Q: A phenylalanine on one of the target's helices sits amid the site, met by two helices of a 78-residue minibinder. The target is a polymerase nucleotidyl transferase domain-containing protein from Bacteroidota.

Target sequence: MKSIALFGSAAKGTVNTKSDFDLLVEFSSELEVLDYANNYFSLLDALEKILERKVDLVSVKSLKNPVLLEEINKYKVNLYAA

Starting binder: SRRVRRAVRRFRRMSSRTRRAIRMIARQVRRRRGSGPRTVRQAILILIQIFEEAGGDAEELAEILEDEEAFDEFADEL

Structure prediction before any mutation:
């Protein structure tokens, strides 16, 4: 895992107790699909246990909209970077 | 349905590692209906890619995943 960051309403301080947390993750671009899947869902499960709520986990690999990515990068809160 | 049965037959011929991944992802998709739409979309795309790379029919699975009732039938057989 290269990085993980908080974005969306939680990063802007507008989260409530029922809101999903929006997290952006970047994995190595060279992962095979089974390894990518295992990493993604293991991380998702761990995050939901720690945060005790649903998480909307978005992979950087899946982001195609540069305007959305720019907005996320502007407000994101980095939690980890390798 | 005939489409679901064919997809299940293809699933059962896959490796143990692949079958485990498909079961886990299908469970995640089903559990998360109605919340985390980006996560559900990601799970669906990963599921289709794994199925296709393991010799399954990606278009067939995509059609199953678009039909909630068909997907429930498919997931129940995993």
């Amino acid at each position: 895992m290269k990085s993980i960051a908080l974005f969306g309403s939680a990063a802007k301080g507008t989260v409530n107790t029922k809101s999903d947390f929006d997290l952006l993750v970047e994995f190595s671009s060279e992962l095979e699909v089974l390894d990518y899947a295992n990493n993604y869902f293991s991380l998702l499960d761990a995050l939901e246990k720690i945060l005790e709520r649903k998480v909307d986990l978005v992979s950087v690999k899946s982001l195609k909209n540069p305007v959305l990515l720019e907005e996320i990068n502007k407000y994101k809160v980095n939690l980890y970077a390798a | 349905s005939r489409r679901v049965r064919r997809a299940v037959r293809r699933f059962r011929r896959m490796s143990s590692r692949t079958r485990r991944a498909i079961r886990m992802i299908a469970r995640q998709v089903r559990r998360r209906r109605g919340s985390g739409p980006r996560t559900v979309r990601q799970a669906i795309l990963i599921l289709i890619q794994i199925f296709e790379e393991a010799g399954g029919d990606a278009e067939e699975l995509a059609e199953i995943l678009e039909d909630e009732e068909a997907f429930d039938e498919f997931a129940d057989e995993l």

How do they fit together?

A: All structures and binding effects here are inferred by computation, not observed. The binder's second and third helices meet target Phe41 and nearby hydrophobic residues, while binder arginines pair with acidic residues around them. Each mutant alters the template, the best binder so far.

Q: What does arginine 32 to asparagine do? In the second helix, Arg32 lies against target Leu44 and forms a salt bridge with Glu48.

A: The mutant is predicted to bind more weakly. No reliable pose emerges, but short, neutral asparagine plausibly replaces neither contact.

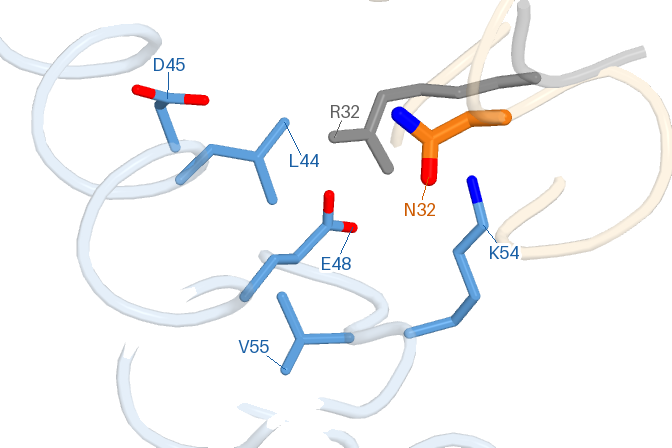
Arginine 32 (gray) to asparagine (orange), with target Leu44, Asp45 and Glu48 (blue). These views use one predicted model apiece and draw its polar contacts as dashes; a bond that most other predictions lack is treated as absent in the text.

Q: What about arginine 17 to phenylalanine with alanine 43 to arginine? Arg17, in the second helix, touches target Leu34 and pairs with Asp35; Ala43, in the third, rests on target Phe41.

A: Together they are predicted to be very harmful, and the binder cannot be placed confidently. A long, charged residue may crowd target Phe41, though neither mutation is isolated.

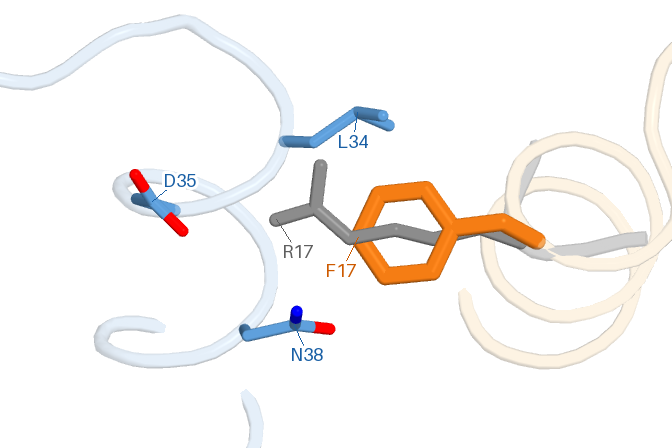
Arginine 17 to phenylalanine, overlaid on the template's pose, near target Leu34 and Asp35.

Q: And glutamine 28 to asparagine with arginine 32 to leucine? Gln28 lies on target Phe41, a turn from where Arg32 meets target Leu44 and Glu48.

A: The pair is predicted to be harmless, and the template stays. Asn28 still meets target Phe41, while Leu32 only grazes Leu44 and Glu48. Binder Arg31 picks up a salt bridge to target Glu48, which may compensate.

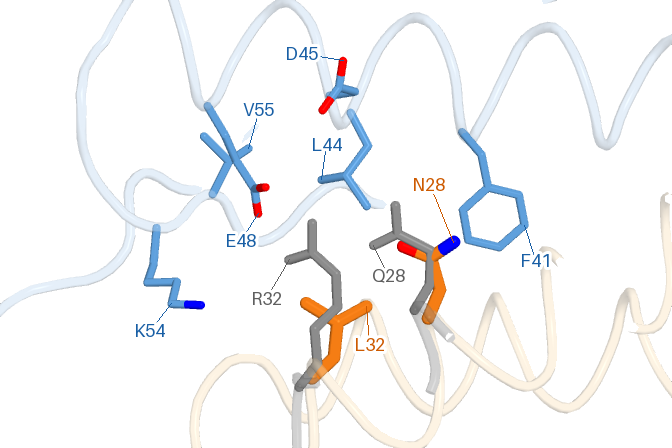
Glutamine 28 to asparagine and arginine 32 to leucine, near target Phe41, Leu44 and Glu48.

Q: Arginine 17 to glutamate reverses the charge paired with target Asp35, beside Leu34. What follows?

A: Predicted binding is about the same. Glu17 loses the salt bridge but still touches target Leu34, suggesting that this charge pair contributes little.

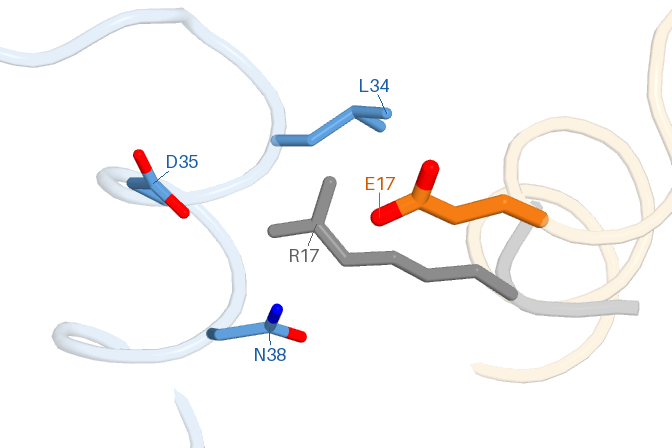
Arginine 17 to glutamate, beside target Leu34, Asp35 and Asn38.

Q: How does glutamine 49 to aspartate fare? Gln49, in the third helix, leans on target Val33.

A: It is predicted to be harmless. The shorter aspartate hardly reaches Val33, so that contact seems dispensable.

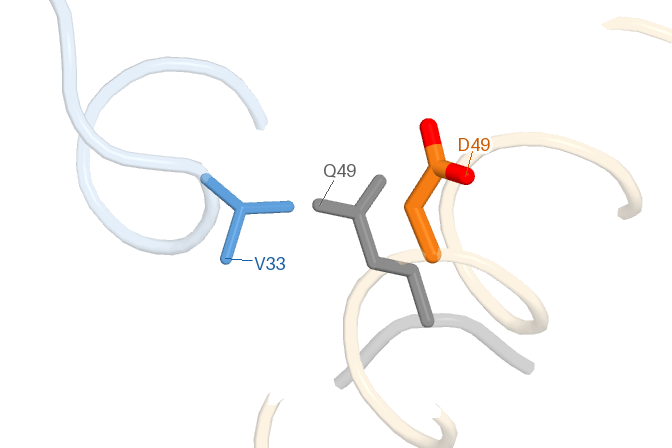
Glutamine 49 to aspartate, beside target Val33.

Q: What of glycine 36 to asparagine with glutamate 63 to alanine? Gly36, in a loop, makes a backbone hydrogen bond to target Asp20; Glu63, in the fourth helix, has no lasting target contact.

A: This mutant is predicted to bind more tightly and becomes the template. Asn36 hydrogen-bonds to the backbone of target Val55, although binder Arg38 loses its backbone bond to target Asp56 and binder Ile46 leaves target Phe41. Ala63 makes no steady contact, so the new bond to the target's strand is the likelier cause, though untested alone.

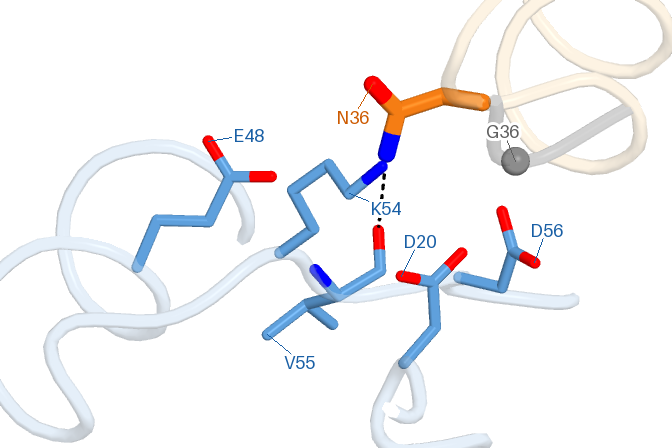
Glycine 36 to asparagine, near target Asp20, Val55 and Asp56.

Q: Next door, Ser35 only brushes target Asp20 and Lys54. What does serine 35 to glutamate do?

A: It is predicted to be harmful. Glu35 gains a salt bridge to target Lys54, but binder Thr39 loses a hydrogen bond to the backbone of target Val55. The new charge pair may not repay a disturbed fit along the strand.

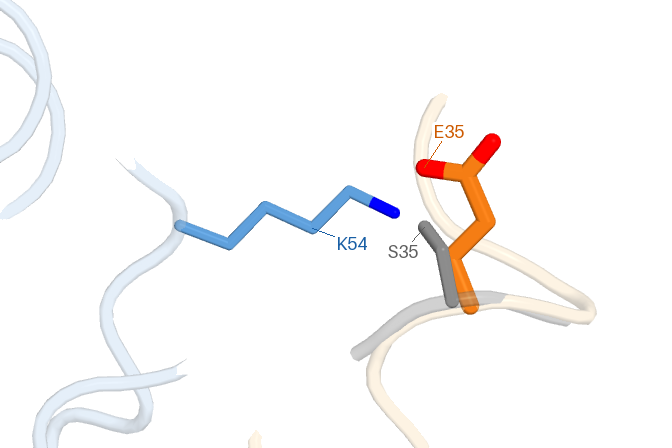
Serine 35 to glutamate, beside target Lys54.

Q: And arginine 38 to isoleucine with glutamine 42 to isoleucine, in the third helix? Arg38 pairs with target Asp22 and lies across Asp56 and Val58; Gln42 touches target Tyr40 and hydrogen-bonds to Ser62.

A: The mutant is predicted to bind far more weakly, with no dependable pose. Isoleucine cannot make either polar interaction, and its branching may fit poorly, but the two effects cannot be separated.

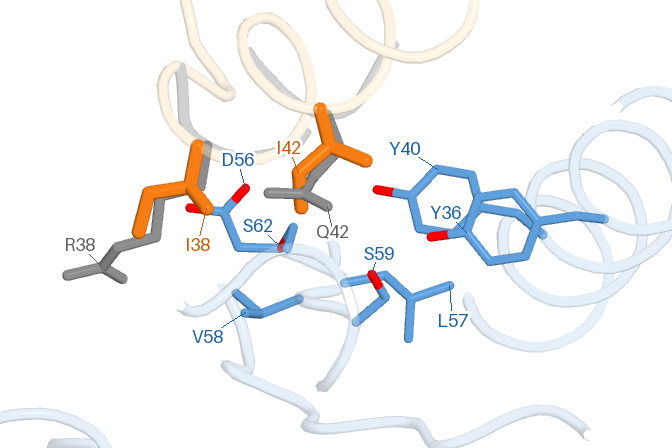
Arginine 38 and glutamine 42, each to isoleucine, near target Tyr40, Asp56, Val58 and Ser62.

Q: What about methionine 24 to isoleucine with isoleucine 46 to valine? Met24, in the second helix, contacts target Phe41; Ile46, in the third, sits against target Tyr36, Ala37 and Tyr40.

A: These are predicted to be very harmful, and the pose is uncertain. Both replacements remain hydrophobic but reach less far, so shape and length may matter at one or both positions.

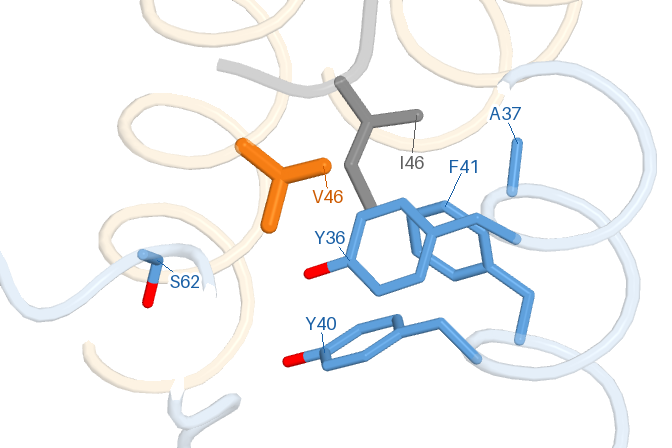
Isoleucine 46 to valine, near target Tyr36, Ala37 and Tyr40.

Q: And arginine 17 to glycine with isoleucine 46 to glutamate? Arg17 meets target Leu34 and Asp35, and Ile46 that same tyrosine patch.

A: The mutant is predicted to bind much more weakly and has no convincing pose. Burying a charge against the patch is probably costly, and glycine may also loosen the second helix.

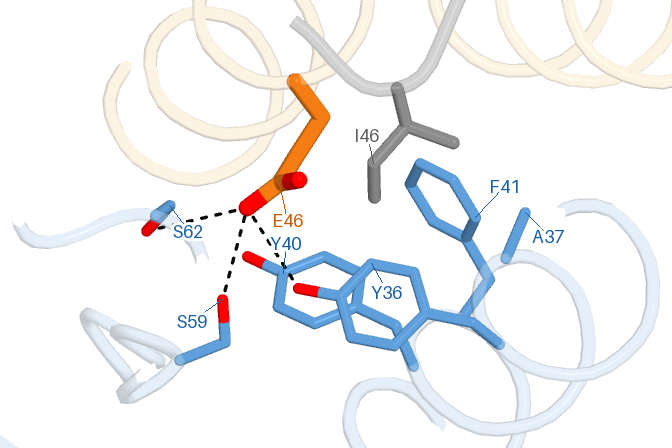
Isoleucine 46 to glutamate, near target Tyr36, Ala37 and Tyr40.

Q: What happens with glutamine 42 to histidine, where Gln42 touches target Tyr40 and bonds to Ser62?

A: It is predicted to be helpful and joins the template. His42 lies against target Tyr36 and Tyr40 and hydrogen-bonds to Tyr36, so a polar ring seems to suit these tyrosines. Binder Gln28 also gains a hydrogen bond to target Asp45, while binder Thr39 and Ile46 lose contacts with target Val55 and Tyr40, respectively.

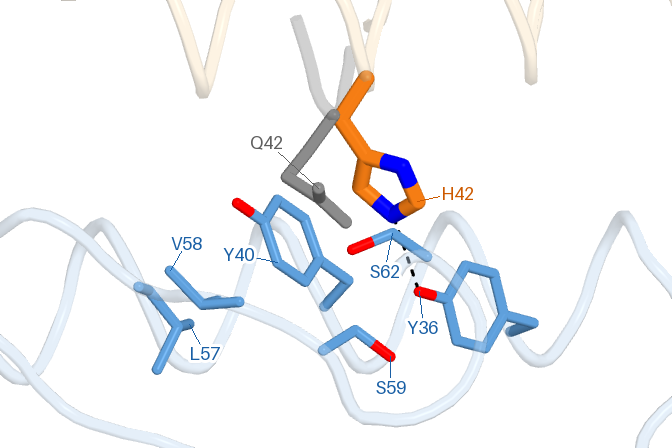
Glutamine 42 to histidine, near target Tyr36, Tyr40 and Ser62.

Q: How about glutamine 28 to methionine with arginine 32 to lysine? Gln28 now meets target Phe41 and Asp45; Arg32 touches target Leu44 and bridges Asp45 and Glu48.

A: This mutant is predicted to bind more weakly. Met28 touches target Phe41 and Leu44, and Lys32 keeps target Leu44 and Glu48, but neither bonds to Asp45. That loss may outweigh contacts gained by binder Asn36, Thr39 and His42.

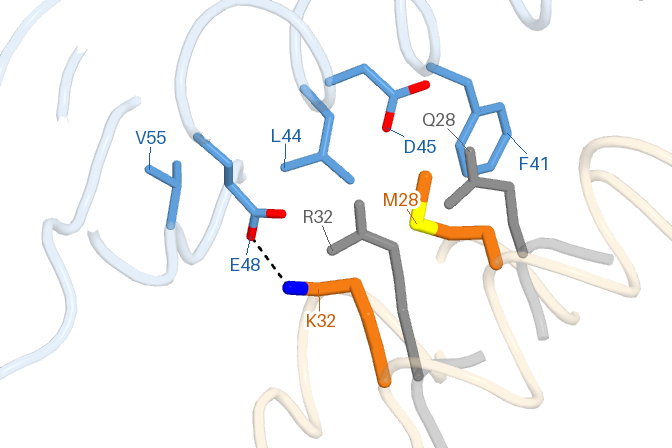
Glutamine 28 to methionine and arginine 32 to lysine, near target Phe41, Leu44, Asp45 and Glu48.

Q: And arginine 17 to glutamine with isoleucine 25 to arginine? Arg17 meets target Leu34 and Asp35; Ile25, in the same helix, rests on target Phe41.

A: The combination is predicted to be very harmful. Gln17 retains only target Leu34. Arg25 still touches target Phe41, but binder Met24 leaves that ring and Gln28 loses its bond to target Asp45. Since position 17 tolerates glutamate, the charge beside Phe41 is the likelier cause.

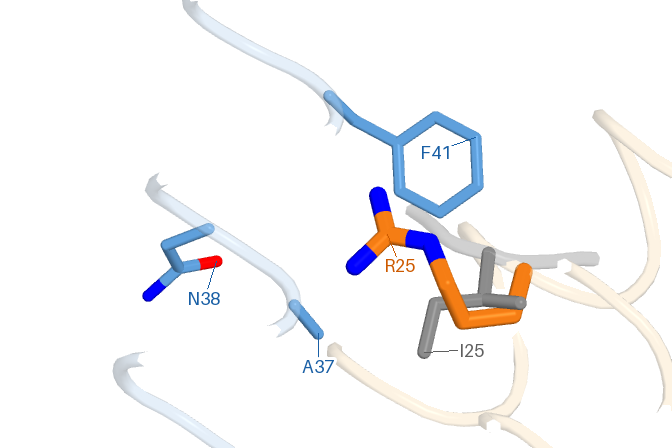
Isoleucine 25 to arginine, near target Ala37, Asn38 and Phe41.

Q: What of arginine 38 to tyrosine with alanine 43 to glycine? Arg38 now pairs with target Asp56 and lies over it and Val58; Ala43 touches target Phe41.

A: The mutant is predicted to bind more tightly, and both mutations enter the template. Tyr38 covers target Leu57 and Val58, hydrogen-bonding to Ser62 and the backbone of Ser59. Gly43 scarcely meets target Phe41, and binder Ile25 gains contact with target Ala37. Tyrosine's ring and hydroxyl appear to suit the strand, while glycine may allow a closer approach; either could contribute.

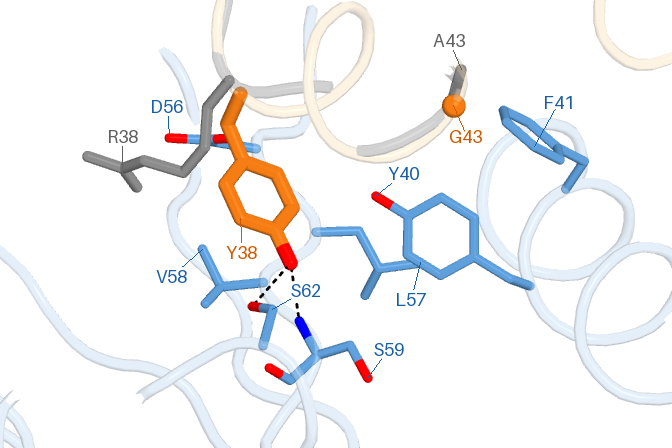
Arginine 38 to tyrosine and alanine 43 to glycine, near target Phe41, Leu57, Val58, Ser59 and Ser62.

Q: In the second helix, Arg31 forms salt bridges with target Asp45 and Glu48. What does arginine 31 to histidine do?

A: It is predicted to be harmless but is not kept. His31 has no persistent target contact; perhaps binder Arg32 serves those acids well enough.

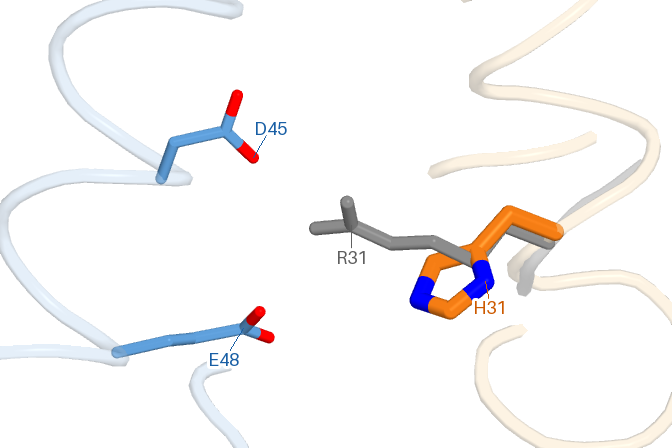
Arginine 31 to histidine, near target Asp45 and Glu48.

Q: And glutamine 28 to tyrosine with arginine 32 to tryptophan? Gln28 meets target Phe41 and Asp45, and Arg32 meets target Leu44, Asp45 and Glu48.

A: This mutant is predicted to bind far more weakly. Tyr28 keeps both partners, but Trp32 merely rests on target Glu48, and binder Ile25 loses target Ala37. Lost salt bridges and added bulk are plausible causes.

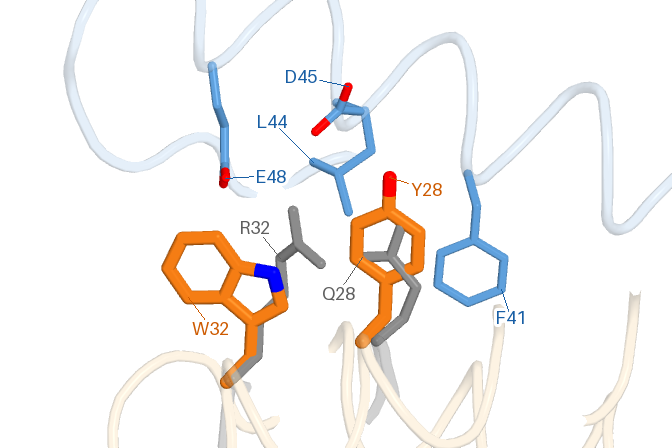
Glutamine 28 to tyrosine and arginine 32 to tryptophan, near target Phe41, Leu44, Asp45 and Glu48.

Q: What about arginine 31 to leucine with glycine 43 to methionine? Arg31 pairs with target Asp45 and Glu48; Gly43 just skims target Phe41.

A: Together they are predicted to be very harmful. Leu31 has no steady contact, while Met43 lies against target Tyr40 and Phe41. Binder His42 gains contacts, but Ile25 loses target Ala37, and binder Gln28 and Arg32 lose their bonds to target Asp45. As position 31 tolerates histidine, methionine may be wedging the second helix away.

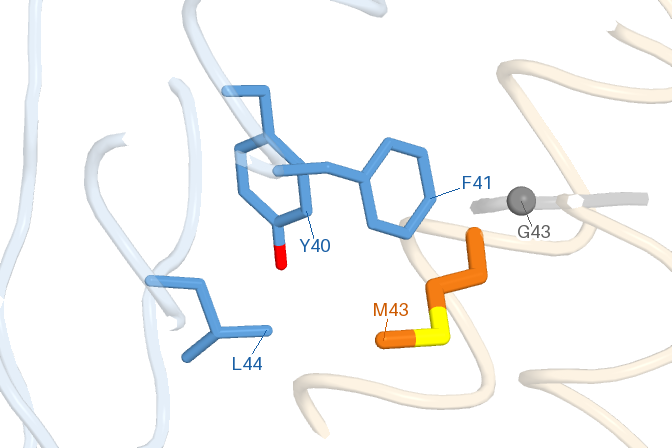
Glycine 43 to methionine, near target Tyr40, Phe41 and Leu44.

Q: And histidine 42 to methionine? His42 lies against target Tyr36 and Tyr40, hydrogen-bonding to Tyr36.

A: The mutant is predicted to bind much more weakly. Met42 touches both tyrosines and target Ser62 but lacks the hydrogen bond, suggesting that packing alone cannot replace the polar ring.

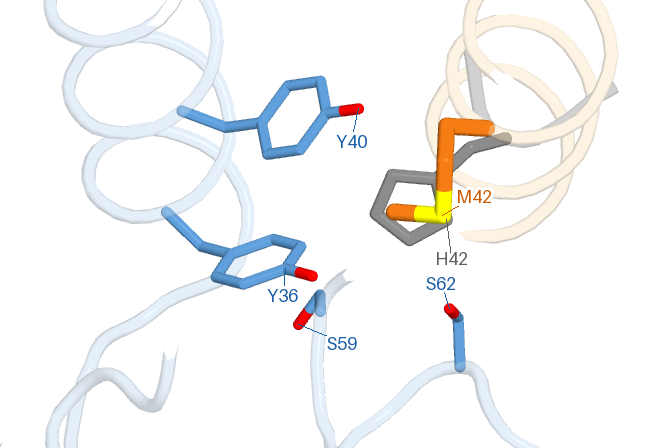
Histidine 42 to methionine, near target Tyr36, Tyr40 and Ser62.

Q: Which design comes out best overall?

A: The one carrying glycine 36 to asparagine, arginine 38 to tyrosine, glutamine 42 to histidine, alanine 43 to glycine and glutamate 63 to alanine. It is predicted to bind far more tightly than the start, with a confidently modelled interface.

Final binder: SRRVRRAVRRFRRMSSRTRRAIRMIARQVRRRRGSNPYTVRHGILILIQIFEEAGGDAEELAAILEDEEAFDEFADEL

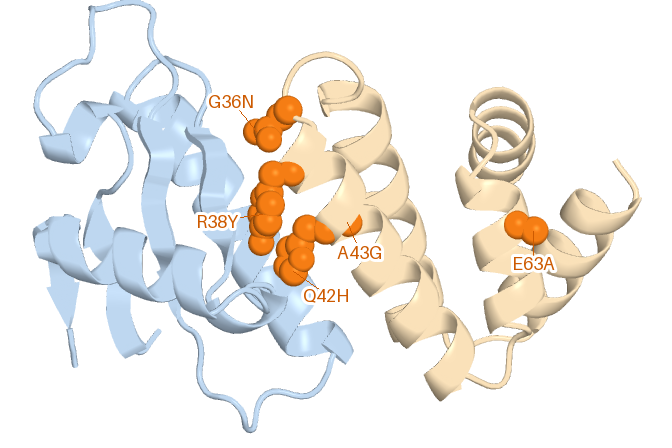
The final complex, with the target pale blue, the binder pale orange and side chains that differ from the start as orange spheres.

Q: So what does this target want from a binder?

A: The predictions favor side chains that both pack and hydrogen-bond: binder His42 against target Tyr36 and Tyr40, and binder Tyr38 along the target's strand, with binder Asn36 bonding to that strand's backbone. Of these, only histidine's benefit is isolated. They also favor hydrophobic Met24 and Ile25 and a tiny residue 43 around target Phe41, Ile46 against target Tyr36, and Gln28 and Arg32 facing the target's acidic Asp45 and Glu48, though much of this rests on paired mutations.

Binder positions 17, 31 and 49 appear more forgiving, so not every salt bridge matters. The predictions argue against charge at binder positions 25 and 46, bulk at 43, paired aromatics at 28 and 32, glutamate at 35, and trading the polar ring at 42 for a purely hydrophobic side chain.